Q: The target is the alkaline proteinase inhibitor of Yersinia ruckeri: SSLVLPKVGDLSGQWQLQLNVSGAKICDIELKNTPITPDLIWHASGDTDCLSQLLGSAPQGWRPTPDGIMLTDETGSAVAFFERAQNGYENTLPDDAGVIVLRRVQE

The starting antibody Fv is: VH: EVQLVESGGGLVQPGGSLKLSCAASGFTFSNKGMNWVRQAPGKGLEWVARIYGKADNYDTYYADSVKDRFTISRDDSKNTAYLQMNNLKTEDTAVYYCARPYFDGKDFYSYWGQGTLVTVSS VL: QTVVTQEPSLTVSPGGTVTLTCGSSTGAVGYKQEANWVQQKPGQAPRGLIGSYINRASGTPARFSGSLLGGKAALTLSGVQPEDEAEYYCLLDSVKYAVFGGGTKLTVL

A model of the two together, with the target as the first chain:
Amino acid sequence: SSLVLPKVGDLSGQWQLQLNVSGAKICDIELKNTPITPDLIWHASGDTDCLSQLLGSAPQGWRPTPDGIMLTDETGSAVAFFERAQNGYENTLPDDAGVIVLRRVQE
Amino acid sequence: EVQLVESGGGLVQPGGSLKLSCAASGFTFSNKGMNWVRQAPGKGLEWVARIYGKADNYDTYYADSVKDRFTISRDDSKNTAYLQMNNLKTEDTAVYYCARPYFDGKDFYSYWGQGTLVTVSS
Amino acid sequence: QTVVTQEPSLTVSPGGTVTLTCGSSTGAVGYKQEANWVQQKPGQAPRGLIGSYINRASGTPARFSGSLLGGKAALTLSGVQPEDEAEYYCLLDSVKYAVFGGGTKLTVL
Repeated sequence: SSLVLPKVGDLSGQWQLQLNVSGAKICDIELKNTPITPDLIWHASGDTDCLSQLLGSAPQGWRPTPDGIMLTDETGSAVAFFERAQNGYENTLPDDAGVIVLRRVQE
Repeated sequence: EVQLVESGGGLVQPGGSLKLSCAASGFTFSNKGMNWVRQAPGKGLEWVARIYGKADNYDTYYADSVKDRFTISRDDSKNTAYLQMNNLKTEDTAVYYCARPYFDGKDFYSYWGQGTLVTVSS
Repeated sequence: QTVVTQEPSLTVSPGGTVTLTCGSSTGAVGYKQEANWVQQKPGQAPRGLIGSYINRASGTPARFSGSLLGGKAALTLSGVQPEDEAEYYCLLDSVKYAVFGGGTKLTVL
């Protein structure tokens, strides 16, 4: 009934990124609960080549925001932002280029 | 281009009502939280209310100063947010802005409308 | 009720450096109280300057930088220009509620 910001520990773990089109490559990413900058940026790591191709650069950090999850570089600058959606988190690309979905890996 | 346009302000007596509109364009409205912010003459900015998008069940939150008198709502089919203001008081006199002060995706924009003036006076 | 505290006024010479701060009565500023900075010039609508602590809005000059310093949000202007004379509001967002600081009036002399 009341929206709350998820704790970092609740969001940390194994995730996947995929453009929402048939046959798109799935990129693995881990959102860690180990800070880069306390209370601001936490480590992220994953398939660097896949992530760079999908996002323009491979994120090295992440944080929760009021509206979703921000993937960042090591300084905290945004690489890509994912808003809360029905089936995880979404980044809607401009010019009808599609939607990148960030989903938790089950298990 | 992202645009936010407020309307519906005017002169009203204490105890009266007004409904403000915020027409949005240039972004995917249904996923975005929308805020109302006001500024009394000669004063600072005051956050008034927000409504979240569909994925968050359109949850609403209000500043204590307006709770139970103001109702924020939205119509995603019209890309419009609303602020129904009831039982208006002279201290509600302000320019009312709709705003999205958060950054979004790879577009690090914080967008504000130009505001609509509400004057509550006898 | 959260109180967000900013310096009421600051003065800086053209070309100088100034840091504005933004503190919260409920604890250190961090991801639970997302910091944003808004600029307002006289007679104009506010405009977003820095979001999510450090991310410049489109059109924000590089001389503006955001950071966290000692549990407060900070906005640093390096190489200040006369057109930077304005009021600067910090906004802390905790998901349900947002709270503006009282604003800092920056005078460029």

A: All structures and binding effects discussed here are computed predictions, not measurements.

Q: Numbering runs sequentially along each chain, with H: for heavy, L: for light and no prefix for the target. The first mutant combines H:Tyr52→Trp, L:Asn55→Asp and L:Ala98→Met. H:Tyr52 touches Leu3, L:Asn55 hydrogen-bonds to the Ala78 backbone, and L:Ala98 makes no lasting contact. True or false: these replacements cost binding.

A: False; predicted binding improves, and this becomes the working design. H:Trp52 reaches Pro66 and Asp67 as well as Leu3. L:Asp55 keeps the hydrogen bond and adds a salt bridge to Arg63, while L:Met98 stays off the target. The broader ring and the charge pair may both help, though neither is tested alone here.

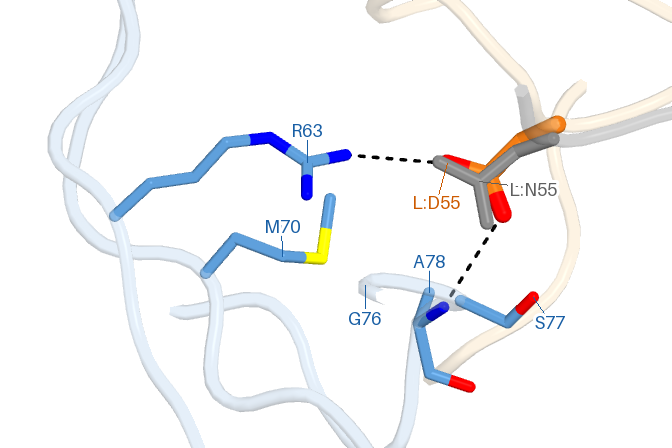
L:Asn55→Asp near Arg63 and Ala78, with the old side chain gray, the new one orange and target residues blue. Here and below, any dashes link polar atoms that lie close in one sampled model; the text follows the consensus of the predictions, so the two can differ.

Q: Is H:Trp52→Tyr with L:Asp93→Gln and L:Val95→Thr an upgrade? All three current residues touch Pro66, and the tryptophan and valine also meet Leu3.

A: No, a predicted downgrade. H:Tyr52 retains only Leu3, L:Gln93 just grazes Pro66, and H:Arg100 loses its salt bridge to Asp67. A new hydrogen bond from L:Thr95 to the Leu3 backbone apparently cannot offset the looser fit around that Pro66 loop.

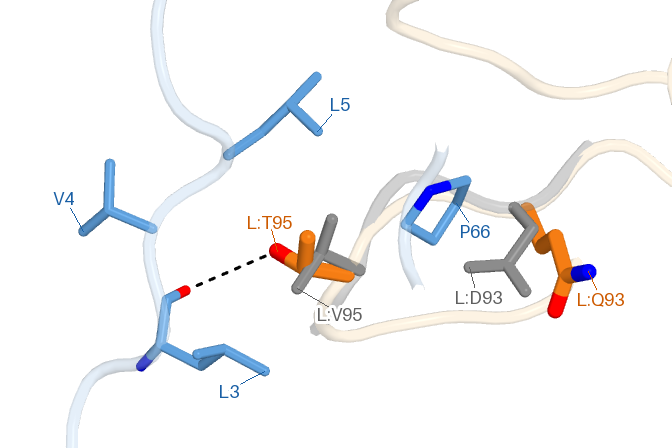
L:Val95→Thr and L:Asp93→Gln beside Leu3, Leu5 and Pro66.

Q: Would a mutant with H:Phe103→Tyr, L:Gly30→Thr and L:Lys96→Asn bind less well than the working design? H:Phe103 rests on Met70, Ala78 and Phe81, L:Gly30 brushes Asp39, and L:Lys96 hydrogen-bonds to Ser2.

A: No, it is expected to bind slightly better, and all three replacements are kept. H:Tyr103 sits against Met70 and Phe81, L:Thr30 meets Asp39, and L:Asn96 lets go of Ser2. The small gain may be a balance of opposing effects.

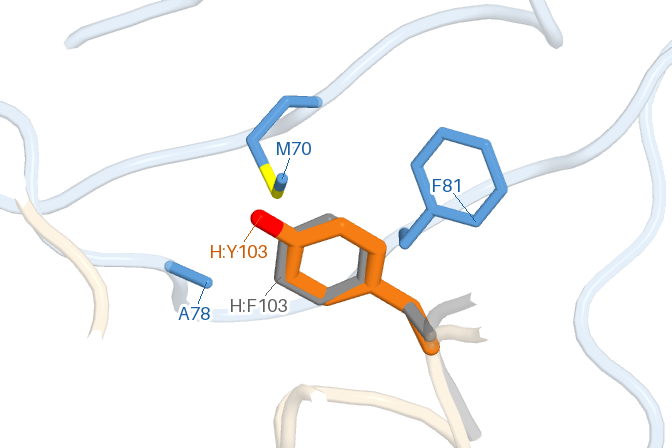
H:Phe103→Tyr among Met70, Ala78 and Phe81.

Q: Should L:Lys32→Val, L:Tyr53→Glu and L:Asp55→Glu together be considered a downgrade? The lysine touches Leu5, the tyrosine lies against Leu40 and Arg63, and the aspartate holds Arg63 and Ala78.

A: Yes, a large one in the predictions. L:Glu53 pairs with Arg63 but leaves Leu40, L:Glu55 trades its salt bridge for contact with Met70 and Ser77, and L:Val32 hardly reaches Leu5. The charge pair merely moves, while hydrophobic packing is lost, which probably contributes.

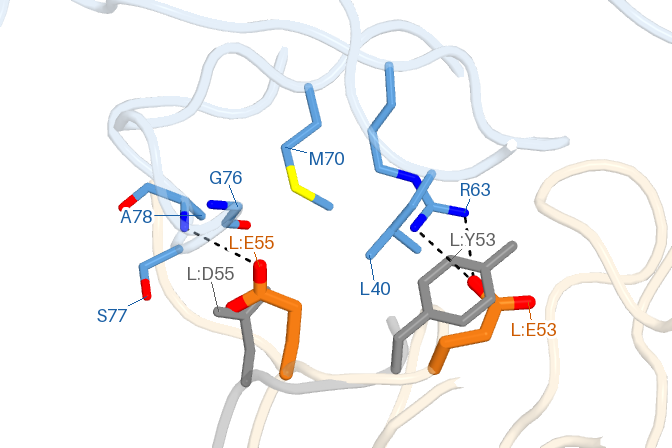
L:Asp55→Glu and L:Tyr53→Glu around Leu40, Arg63 and Met70.

Q: What does H:Tyr103→Phe alone do to affinity? The tyrosine contacts Met70 and Phe81.

A: It lowers predicted affinity, so tyrosine stays. Phenylalanine keeps both neighbors and adds Ala78. The hydroxyl, the only difference between the two residues, seems to matter, but the contacts do not show why.

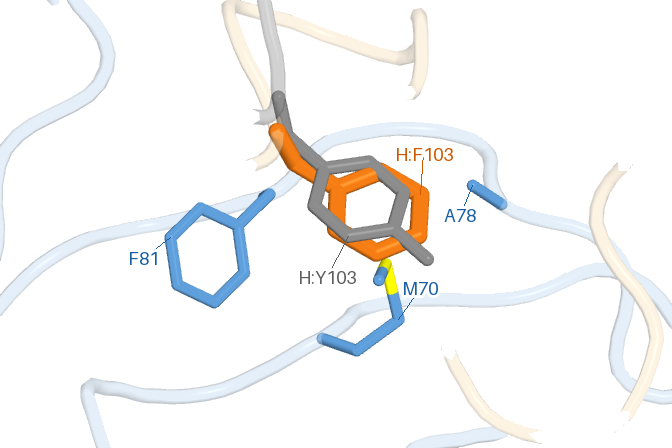
H:Tyr103→Phe beside Met70, Ala78 and Phe81.

Q: True or false: H:Lys32→Arg, H:Trp52→Val and H:Tyr103→Phe cost binding. The lysine pairs with Glu83, the tryptophan spans Leu3, Pro66 and Asp67, and the tyrosine meets Met70 and Phe81.

A: True, much of the predicted binding is lost. The complex cannot be modelled reliably, so the new contacts are unknown. Phenylalanine is already unfavorable alone, and a small valine may leave a gap where the tryptophan sits.

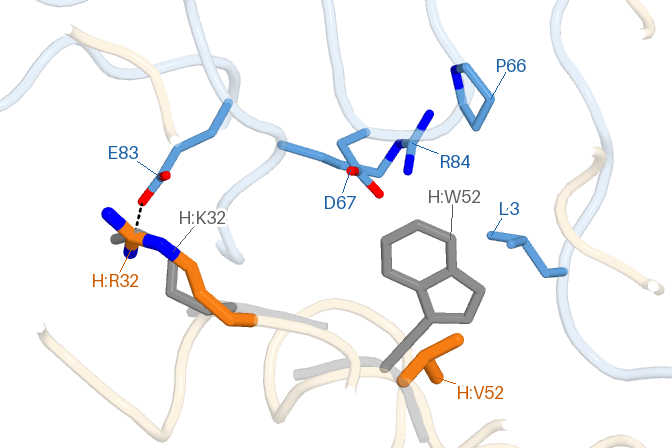
H:Trp52→Val and H:Lys32→Arg with Leu3, Pro66, Asp67 and Glu83.

Q: Is H:Tyr103→Phe with H:Lys106→Val and L:Glu34→His an upgrade? Besides the tyrosine's Met70 and Phe81 contacts, H:Lys106 lies along Ala78 and Val79, and L:Glu34 touches Pro66.

A: No, a steep computed downgrade. No trustworthy binding arrangement emerges, so contacts cannot explain the loss or divide it among the replacements.

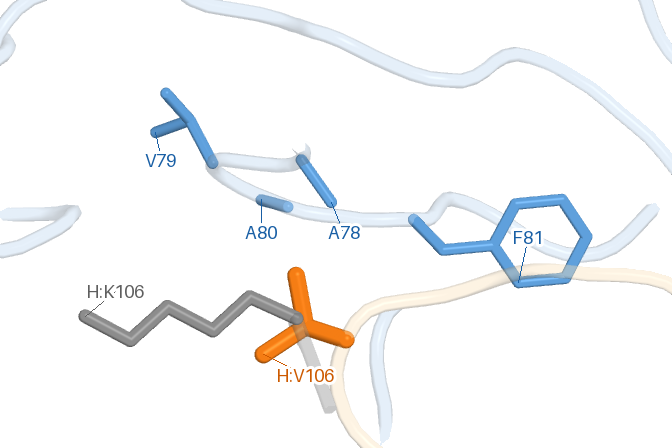
H:Lys106→Val with Ala78, Val79 and Phe81.

Q: Would H:Gly105→Trp, L:Lys32→Trp and L:Ser94→Ile make the antibody bind less well? The glycine shares a backbone hydrogen bond with Phe81, the lysine touches Leu5, and the serine skims Pro66.

A: Yes, far less well by prediction. H:Trp105 keeps that bond and gains Leu55, Asn91, Leu93 and Pro94. However, L:Trp32 meets Lys7 instead of Leu5, L:Ile94 finds no stable partner, and H:Lys106 leaves Ala78. The added bulk may disturb the surrounding fit despite making new contacts.

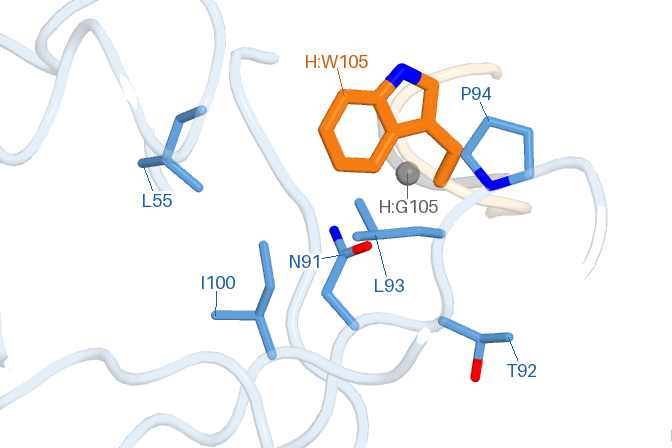
H:Gly105→Trp near the target's Leu55, Asn91, Leu93 and Pro94.

Q: Does L:Tyr53→Asp count as a downgrade? The ring currently lies against Leu40 and Arg63.

A: Yes, a predicted downgrade. Aspartate still touches Leu40 but forms no salt bridge with Arg63, and the backbone bonds from H:Gly105 to Phe81 and L:Tyr31 to Asp39 disappear. A short, charged side chain is probably a poor partner for leucine.

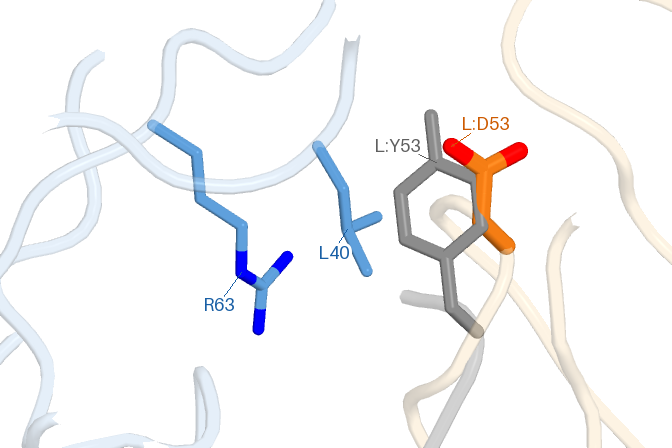
L:Tyr53→Asp beside Leu40 and Arg63.

Q: What does H:Asn31→His do to affinity? The asparagine hydrogen-bonds to Glu83.

A: Computed affinity falls. Histidine keeps the bond and also presses against Glu83, but H:Tyr103 loses Met70 and Phe81, and H:Gly105 loses its backbone bond. The larger residue may shift how the heavy chain's third binding loop is seated.

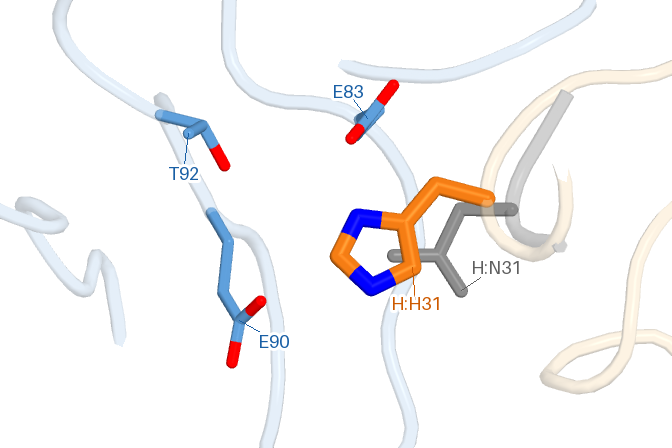
H:Asn31→His near Glu83, Glu90 and Thr92.

Q: True or false: L:Tyr53→Phe, at the position touching Leu40 and Arg63, costs binding.

A: False; modelled binding strengthens, and the replacement joins the working design. Phenylalanine keeps Leu40 and gives up Arg63, while L:Leu68 picks up Asp39. The position seems to favor a nonpolar ring against the leucine, with Arg63 already served by L:Asp55.

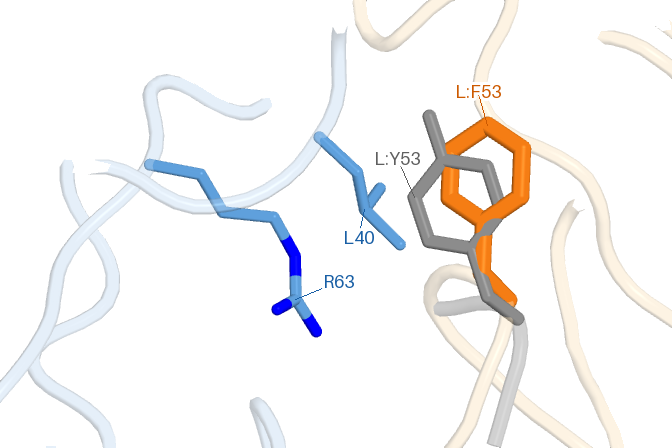
L:Tyr53→Phe beside Leu40 and Arg63.

Q: Is H:Ala55→Ser with H:Tyr103→Phe and L:Phe53→Tyr an upgrade? The alanine touches Ala85, the tyrosine Met70 and Phe81, and the phenylalanine Leu40.

A: No, a large predicted downgrade. Those contacts survive, and the rings regain Ala78 and Arg63, but L:Tyr31 loses its hold on Val8. Each ring replacement restores the residue that fares worse in a single comparison, which likely explains much of the drop. The serine's share is unclear.

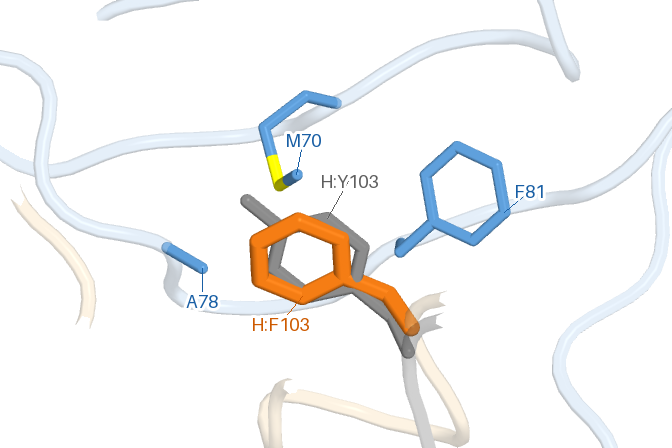
H:Tyr103→Phe with Met70, Ala78 and Phe81.

Q: Would a mutant with H:Ala55→Ser, H:Asp56→Asn and L:Ile54→Thr bind less well? H:Ala55 meets Ala85, H:Asp56 touches Leu3 and forms a salt bridge with Arg84, and L:Ile54 contacts Leu40 and Gly76.

A: Yes, it is expected to bind much less well. H:Ser55 adds a hydrogen bond to the Arg84 backbone, but H:Asn56 reduces the salt bridge to a neutral hydrogen bond, and L:Thr54 falls out of steady contact. Losing a charge pair and a hydrophobic contact together plausibly outweighs the gain.

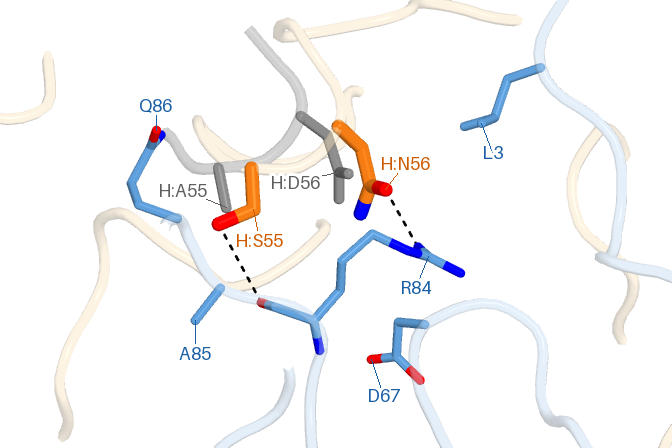
H:Asp56→Asn and H:Ala55→Ser near Leu3, Arg84 and Ala85.

Q: Should we consider L:Thr30→Ala a downgrade? The threonine rests against Asp39.

A: No, the prediction is essentially a lateral move, and threonine stays. Alanine still reaches Asp39, suggesting that this contact needs neither a hydroxyl nor a branched side chain.

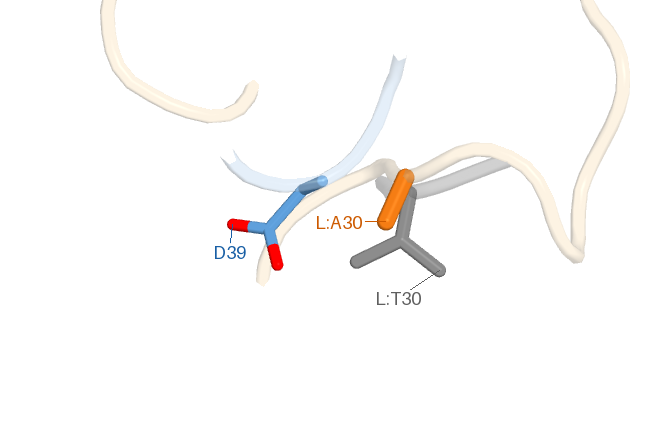
L:Thr30→Ala next to Asp39.

Q: What do H:Ala55→Asn, H:Tyr103→Asp and H:Gly105→Trp do to affinity? The alanine touches Ala85, the tyrosine covers Met70 and Phe81, and the glycine bonds to the Phe81 backbone.

A: They sharply lower predicted affinity, and the binder's placement is too uncertain to assign contacts. Putting a charge beside hydrophobic Met70 and Phe81 is a plausible penalty, as is crowding the loop with tryptophan.

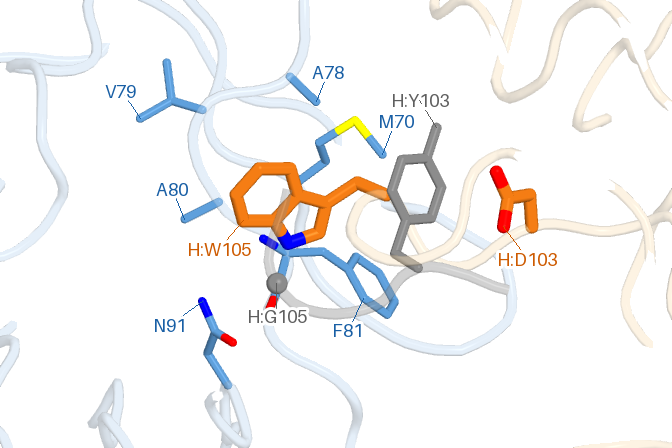
H:Gly105→Trp and H:Tyr103→Asp near Met70, Phe81 and Asn91, with the old binder overlaid on the new pose.

Q: True or false: H:Asp59→Tyr costs binding. The aspartate only brushes Ser1 and Leu3.

A: False; predicted binding is retained at about the same level, and the working design is unchanged. Tyrosine lies along Ser1, Ser2 and Leu3, but contacts elsewhere fade, including the salt bridge from H:Arg100 to Asp67. The gains and losses may cancel.

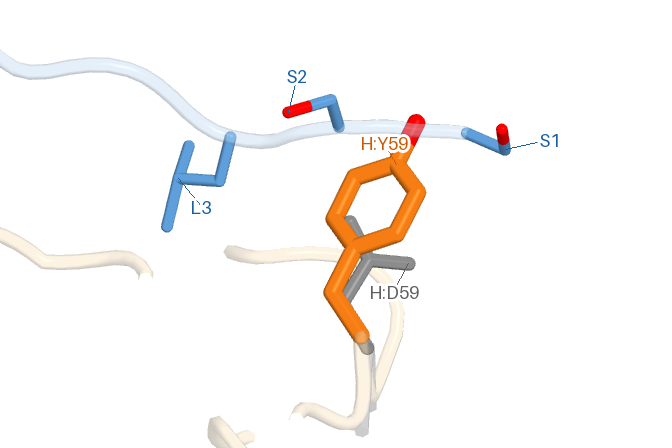
H:Asp59→Tyr beside Ser1, Ser2 and Leu3.

Q: Is H:Trp52→Tyr with H:Phe108→Leu and L:Thr30→Gly an upgrade? The tryptophan covers Leu3, Pro66 and Asp67, the phenylalanine has no regular target partner, and the threonine meets Asp39.

A: No, more of a computed sidegrade, and it is not adopted. H:Tyr52 keeps only Leu3, H:Leu108 stays clear of the target, and L:Gly30 scarcely reaches Asp39. New contacts elsewhere, such as H:Asp104 with Pro94, may compensate. Tryptophan therefore does not look indispensable in every setting.

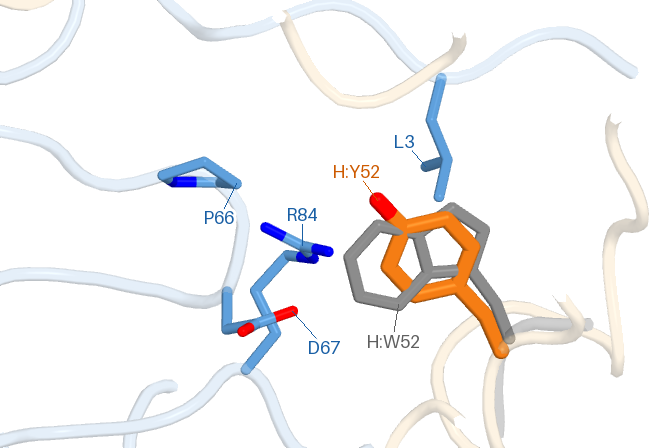
H:Trp52→Tyr among Leu3, Pro66, Asp67 and Arg84.

Q: Would H:Gly105→Phe, L:Phe53→Glu and L:Asp55→Gln weaken binding? The glycine bonds to the Phe81 backbone, the phenylalanine touches Leu40, and the aspartate holds Arg63 and Ala78.

A: Yes, modelled binding is weaker. H:Phe105 keeps the backbone bond and adds Asn91 and Leu93. L:Glu53 retains Leu40 and takes over the Arg63 salt bridge, which neutral L:Gln55 cannot make. H:Trp52 and H:Asp56 both lose Leu3. Relocating the charge again brings no apparent benefit, though the added heavy-chain bulk could also be responsible.

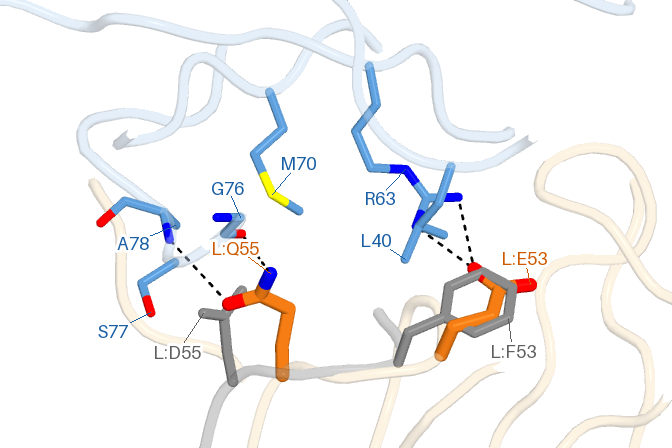
L:Asp55→Gln and L:Phe53→Glu around Leu40, Arg63, Met70 and Ala78.

Q: Do H:Asp104→Glu, L:Glu34→Asp and L:Asp93→Asn amount to a downgrade? H:Asp104 grazes Thr92 and Pro94, and both light-chain residues touch Pro66.

A: No, they are predicted to be a lateral move and are not kept. The longer H:Glu104 settles against Leu93 and Pro94, and L:Asp34 holds Pro66. L:Asn93 only skims Pro66 and Asp67, and H:Trp52 loses Pro66. These conservative replacements seem to trade contacts evenly.

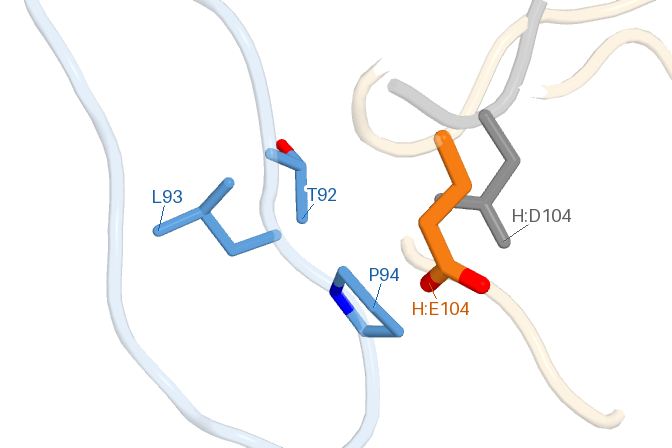
H:Asp104→Glu near Thr92, Leu93 and Pro94.

Q: Which design comes out best overall?

A: The one carrying H:Tyr52→Trp, H:Phe103→Tyr, L:Gly30→Thr, L:Tyr53→Phe, L:Asn55→Asp, L:Lys96→Asn and L:Ala98→Met. It is predicted to bind far better than the start, and its interface is modelled with confidence.

Its sequence is: VH: EVQLVESGGGLVQPGGSLKLSCAASGFTFSNKGMNWVRQAPGKGLEWVARIWGKADNYDTYYADSVKDRFTISRDDSKNTAYLQMNNLKTEDTAVYYCARPYYDGKDFYSYWGQGTLVTVSS VL: QTVVTQEPSLTVSPGGTVTLTCGSSTGAVTYKQEANWVQQKPGQAPRGLIGSFIDRASGTPARFSGSLLGGKAALTLSGVQPEDEAEYYCLLDSVNYMVFGGGTKLTVL

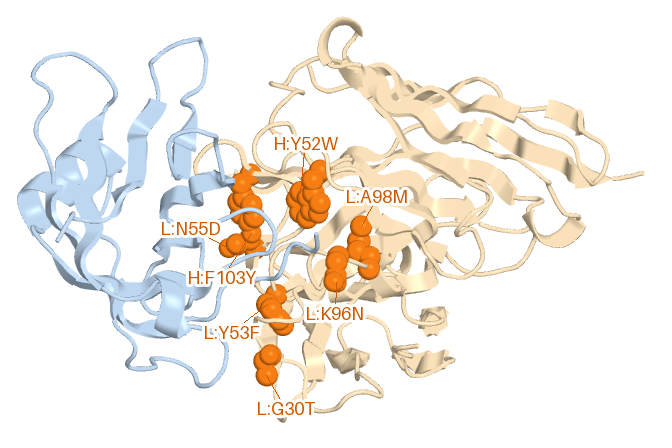
The whole final complex, with the target pale blue, the binder pale orange and side chains that differ from the start as orange spheres.

Q: What does this target want from a binder?

A: The predictions most clearly favor two particular rings: H:Tyr103 against Met70 and Phe81, and L:Phe53 against Leu40. Single replacements favor a hydroxyl on the first and none on the second.

They also favor complementary charges, though that evidence comes from combined replacements: L:Asp55 faces Arg63, and H:Asp56 faces Arg84. In the final model, H:Lys32 and H:Arg100 likewise pair with Glu83 and Asp67. H:Trp52 and L:Val95 supply nonpolar surface for Leu3 and Pro66, as L:Ile54 does for Leu40. L:Tyr31, never varied, nestles among Leu5, Val8, Asp39, Trp42 and Pro64.

The predictions argue against an acid in place of L:Phe53 and histidine in place of H:Asn31. Every mutant with a large ring replacing H:Gly105 also fares worse, although each carries other changes. There is more latitude at L:Thr30 and H:Asp59. Extra contact alone is a poor guide, since a local gain often comes with a loss elsewhere in the modelled interface.